# Antibody mutations at the RGS2 interface

The starting design is an antibody Fv that sits against a mostly helical surface of the RGS domain of human regulator of G-protein signaling 2 (RGS2). All structures and binding outcomes here are computed predictions, not measurements.

Target: AFDELLASKYGLAAFRAFLKSEFCEENIEFWLACEDFKKTKSPQKLSSKARKIYTDFIEKEAPKEINIDFQTKTLIAQNIQEATSGCFTTAQKRVYSLMENNSYPRFLESEFYQDLC

Starting design: VH: QVQLQESGAGLVKPSETLSLTCGVAGGSIGRYVASWIRQPPGKGLEWIGEIFSRGLTLYNPSLKSRVTISVDTSKSQFSLKLSSVTAADTAVYYCARSLSPLTKGPALAYWGQGTLVTVSS VL: DIQMTQSPSILSASVGDRVTITCRASQSILFGAAWYQQKPGKAPTLVIYDSSKLASGVPSRFSGTESGTEFTLTISSLQPDDFATYYCQQDSVDSTTFGQGTKLEIK

Numbering is sequential along each chain. Antibody residues are marked heavy or light, and all others belong to the target.

Heavy E50 and light D91 form salt bridges with K9, while heavy V33, F52 and P106 surround Y10. Further salt bridges join heavy R54 to D115 and light D94 to R16. Each variant is compared with the parent sequence, meaning the best design so far.

## 1. Heavy 53, light 92 and 93

The mutations are heavy S to L at position 53, light S to T at position 92 and light V to I at position 93. The serines graze D115 and K9, respectively, and the valine rests on L32.

The set is predicted to be tolerated but is not kept. Heavy L53 reaches A14, D115 and L116, and light I93 meets L12, A13 and R16. Losing the salt bridge to D115 may offset this packing.

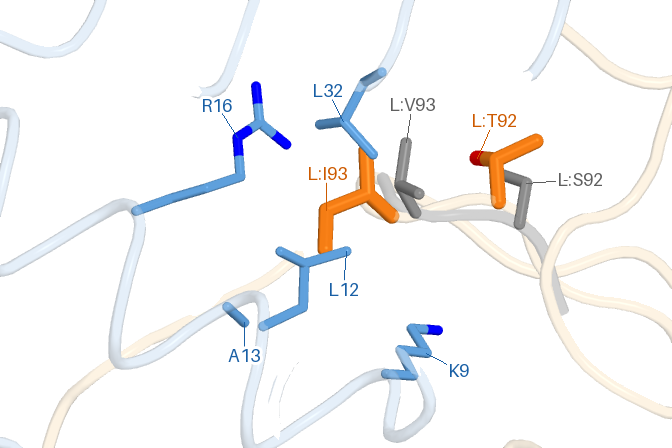
Light positions 92 (S to T) and 93 (V to I), old side chains gray and new orange, with target K9, L12, R16 and L32 in blue. Throughout, dashed lines are the polar contacts of just the one model drawn; the text counts only contacts that most of the models share.

## 2. Heavy 101 and 104

The heavy chain changes P to L at position 101 and K to R at position 104. The proline brushes Y10 and L116, and the lysine shares a backbone hydrogen bond with K9.

Predicted binding is about level, so the parent sequence stays. Heavy L101 packs against Y10 and L116, but heavy R104 loses the backbone bond, possibly an even trade.

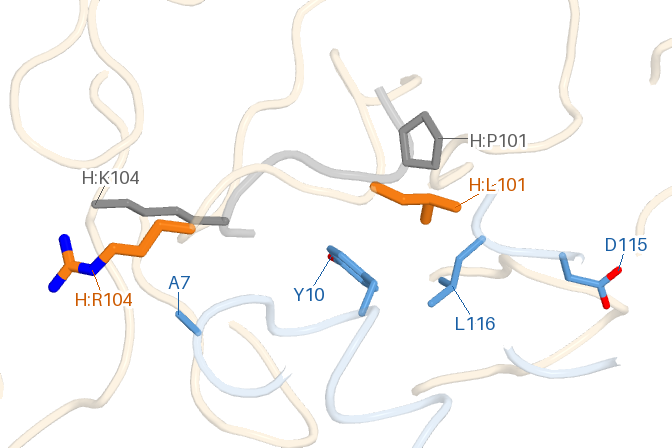
Heavy positions 101 (P to L) and 104 (K to R), with A7, Y10 and L116.

## 3. Heavy 33, 104 and 106, light 92

Heavy V to A at position 33, K to R at position 104 and P to T at position 106 join light S to T at position 92. The valine and proline flank Y10, the lysine's backbone bonds to K9, and the serine grazes K9.

This variant is expected to be a stronger binder and becomes the parent sequence. Heavy T106 hydrogen-bonds to both K9 and Y10, while the other mutated positions keep their contacts. Its hydroxyl, which proline lacks, is a plausible cause, although no mutation is tested alone.

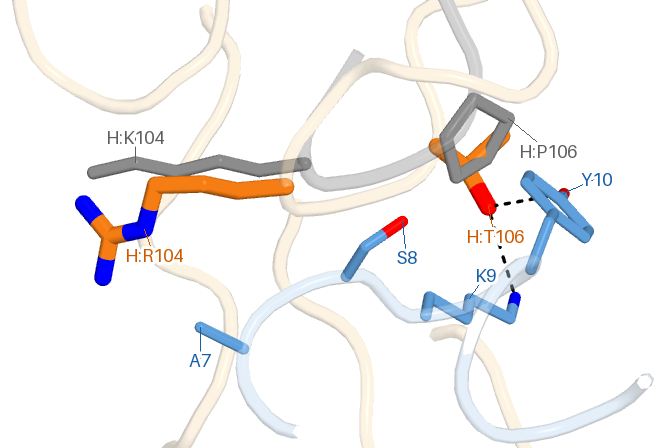
Heavy positions 104 (K to R) and 106 (P to T), with K9 and Y10.

## 4. Heavy 54 and 58, light 94 and 95

Heavy R to H at position 54 and L to N at position 58 accompany light D to E at position 94 and S to D at position 95. The arginine pairs with E111 and D115, the aspartate pairs with R16, and the other two skim K9.

The combination is expected to hurt, with some doubt, and is dropped. Light E94 still pairs with R16, but heavy H54 trades salt bridges for hydrogen bonds to D115. Mostly uncharged histidine may suit this acidic patch less well.

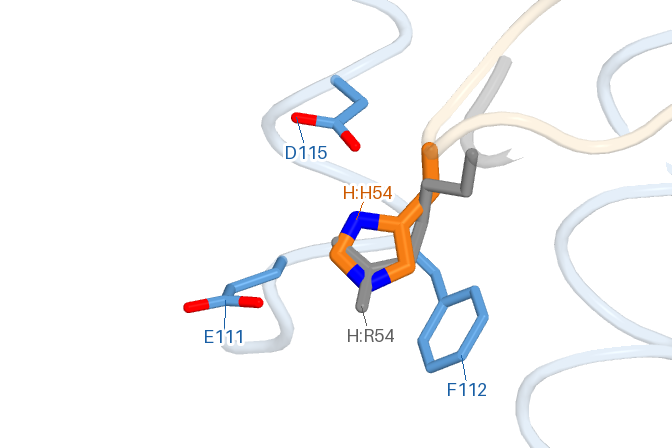
Heavy R to H at position 54, with E111, F112 and D115.

## 5. Heavy 53, 98 and 101

The heavy mutations are S to L at position 53, S to H at position 98 and P to L at position 101. Heavy S53 hydrogen-bonds to D115, heavy S98 has no stable partner, and the proline contacts L116.

Modelled binding hardly moves, and the parent sequence stands. Heavy H98 and L101 engage Y10, perhaps balancing the loss of the serine's bond to D115 and the salt bridge to E111.

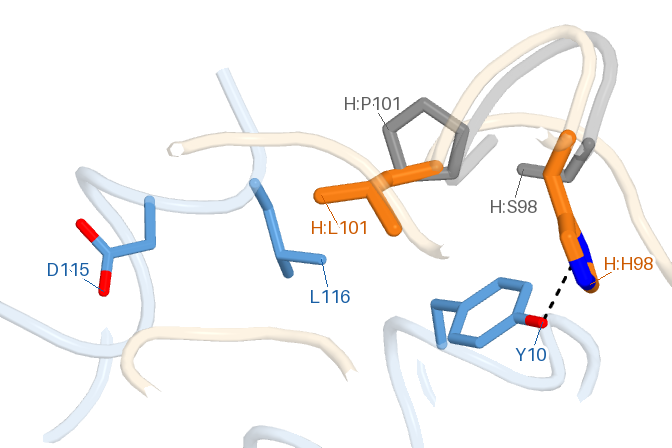
Heavy positions 98 (S to H) and 101 (P to L), with Y10, D115 and L116.

## 6. Heavy 52 and 104, light 28 and 31

This variant combines heavy F to V at position 52 and R to E at position 104 with light S to Y at position 28 and F to S at position 31. Heavy F52 covers Y10 and L116, and light F31 covers A7, S8 and K9. The arginine's backbone bonds to K9, and the serine touches K39.

It is far less likely to bind, by the model, and is discarded. No reliable placement emerges, so contacts cannot explain the result, though removing two aromatic rings may cost central packing.

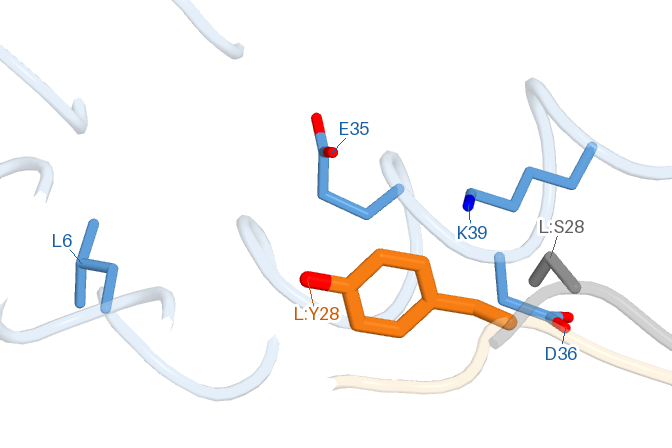
Light S to Y at position 28, with L6, E35, D36 and K39.

## 7. Heavy 103, light 29

Heavy T to R at position 103 is paired with light I to D at position 29. The threonine makes a backbone hydrogen bond with S8, and the isoleucine brushes K39.

The pair is predicted to be damaging and is not retained. The S8 bond survives and light D29 gains a backbone bond with K39, but heavy S53, R54 and L56 lose contacts with D115, F112 and A17, respectively. The cost may therefore be indirect.

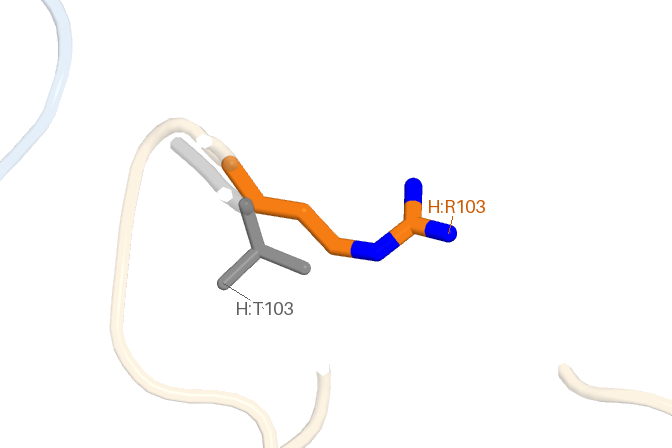
Heavy T to R at position 103, with no target residue near enough to draw.

## 8. Heavy 50 and 101, light 96

Heavy E to S at position 50 and P to S at position 101 come with light T to W at position 96. The glutamate holds K9 and Y10, the proline contacts L116, and the threonine hydrogen-bonds to K9.

The variant is expected to be a much weaker binder and is rejected. Its position on the target is too uncertain to assign contacts. Removing a negative charge and adding bulk beside K9 could disrupt that site.

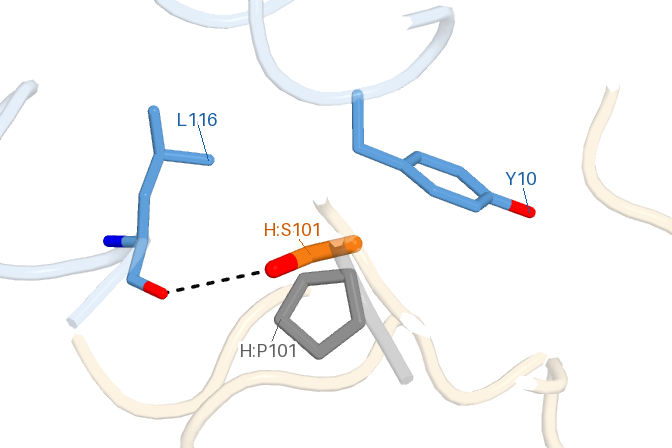
Heavy P to S at position 101, with Y10 and L116.

## 9. Heavy 31, 106 and 107, light 93

Heavy R to K at position 31, T to V at position 106 and A to G at position 107 join light V to I at position 93. The arginine bonds to the C117 backbone and the threonine to K9 and Y10. The alanine has no lasting contact, and light V93 skims L12, R16 and L32.

These mutations are predicted to be tolerated, leaving the parent sequence in place. Light I93 packs more closely, while heavy V106 lacks the threonine's hydrogen bonds. Either new packing compensates or those bonds matter less than variant 3 suggests.

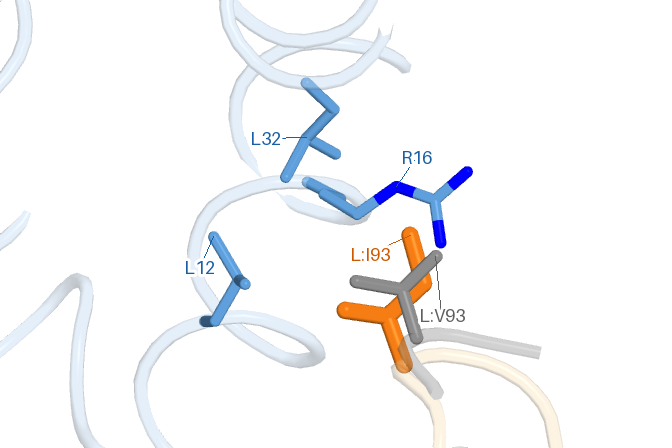
Light V to I at position 93, with L12, R16 and L32.

## 10. Heavy 53 and 104, light 30

The mutations are heavy S to Y at position 53, heavy R to Q at position 104 and light L to F at position 30. The serine bonds to D115, the arginine's backbone bonds to K9, and the leucine grazes A7, E35 and K39.

Binding is about as likely as before, by the model, and nothing carries forward. Heavy Y53 packs among A14, F112, D115 and L116 without evident net benefit, and light F30 finds no steady partner. Heavy Q104 keeps the backbone bond, which needs no positive charge.

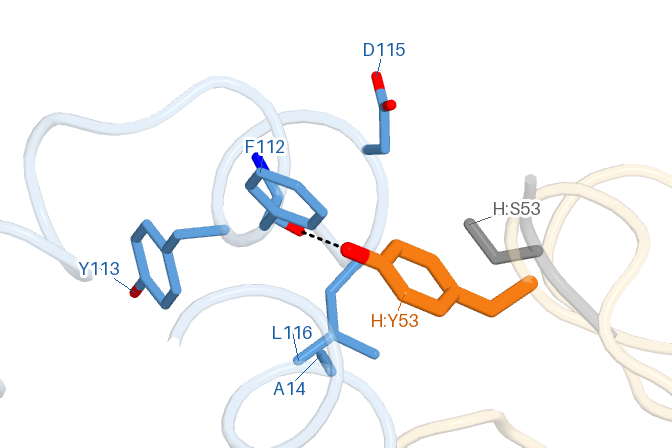
Heavy S to Y at position 53, with A14, F112, D115 and L116.

## 11. Heavy 33 and 54, light 27

Heavy A to I at position 33 and R to K at position 54 accompany light Q to E at position 27. The alanine touches Y10, the arginine bridges E111 and D115, and the glutamine brushes D36.

The set is expected to hurt and is dropped. Heavy K54 pairs only with D115, and light E27 pairs with K39 but approaches the like-charged D36. Either could contribute, as could the bulk of heavy I33 beside Y10.

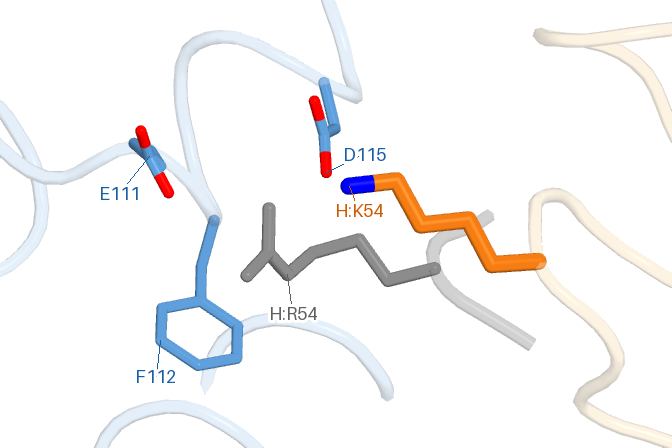
Heavy R to K at position 54, with E111, F112 and D115.

## 12. Heavy 103, light 30 and 93

Heavy T to G at position 103 joins light L to R at position 30 and V to I at position 93. The threonine has a backbone bond with S8. The leucine only skims A7, E35 and K39, as the valine does L12, R16 and L32.

The combination is predicted to be slightly advantageous and becomes the parent sequence. Light R30 pairs with E35, lies against W31 and hydrogen-bonds to the L6 backbone. Light I93 meets L12, A13 and R16, and heavy G103 keeps the S8 bond. Since the isoleucine also appears in two neutral variants, the arginine is a likelier contributor.

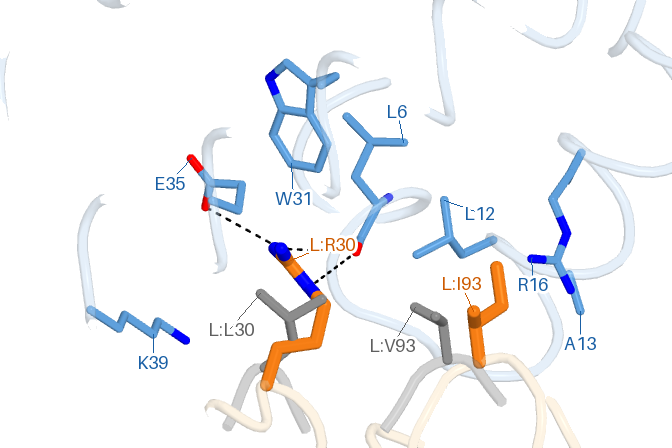
Light positions 30 (L to R) and 93 (V to I), with L6, L12, R16, W31 and E35.

## 13. Heavy 101, light 95

Heavy P to L at position 101 is paired with light S to T at position 95. The proline touches Y10 and has a backbone bond with S8, while the serine grazes K9.

The pair is expected to help slightly and is carried forward. Heavy L101 gives up the S8 bond but spans Y10 and L116, and light T95 gains a backbone bond with K9. The leucine also occurs in neutral variants 2 and 5, so the gain may depend on the threonine or the surrounding sequence.

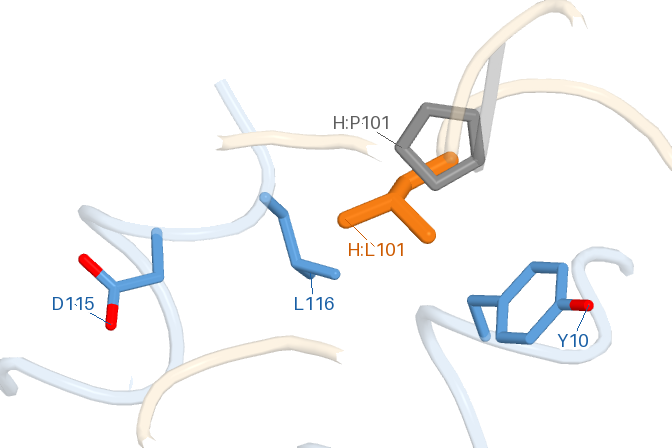
Heavy P to L at position 101, with Y10, D115 and L116.

## 14. Heavy 33, light 91 and 94

Heavy A to V at position 33 comes with light D to S at position 91 and D to E at position 94. The alanine contacts Y10, and the aspartates pair with K9 and R16, respectively.

This variant is expected to be a weaker binder and is not kept. The Y10 contact and R16 pairing persist, but light S91 offers K9 a hydrogen bond in place of a salt bridge. The lost charge is a likely cause, although the larger heavy V33 may contribute.

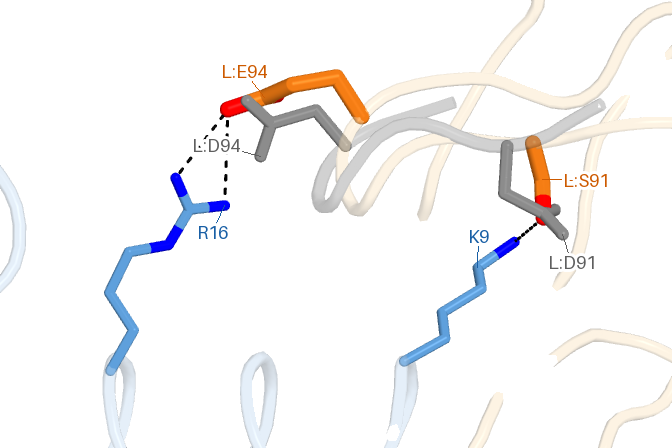
Light positions 91 (D to S) and 94 (D to E), with K9 and R16.

## Final design and target preferences

The best design is variant 13, which also carries the mutations of variants 3 and 12. It is expected to be a much stronger binder than the start, with moderate confidence in its modelled interface.

Final design: VH: QVQLQESGAGLVKPSETLSLTCGVAGGSIGRYAASWIRQPPGKGLEWIGEIFSRGLTLYNPSLKSRVTISVDTSKSQFSLKLSSVTAADTAVYYCARSLSLLGRGTALAYWGQGTLVTVSS VL: DIQMTQSPSILSASVGDRVTITCRASQSIRFGAAWYQQKPGKAPTLVIYDSSKLASGVPSRFSGTESGTEFTLTISSLQPDDFATYYCQQDTIDTTTFGQGTKLEIK

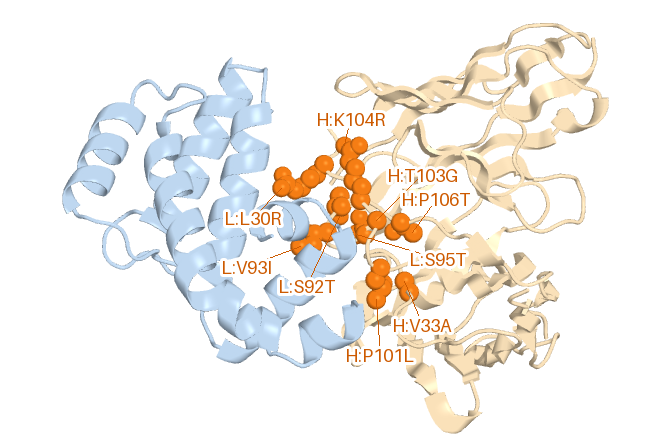
The final complex, with the target pale blue, the binder pale orange and side chains that differ from the start as orange spheres.

The predictions favor an interface centered on K9 and Y10, although grouped mutations leave individual roles inferred. K9 suits acidic side chains at heavy 50 and light 91, supported by hydrogen bonds from heavy T106 and light T96. Aromatic rings at heavy 52 and light 31, a small residue at heavy 33 and leucine at heavy 101 supply the surrounding packing.

Farther out, the predictions favor complementary charges: arginine at heavy 54 for E111 and D115, arginine at light 30 for E35, and an acid at light 94 for R16. They argue against neutralizing the acids around K9, crowding that site, shrinking the aromatic residues, replacing heavy R54, or adding acids at light 27 and 29.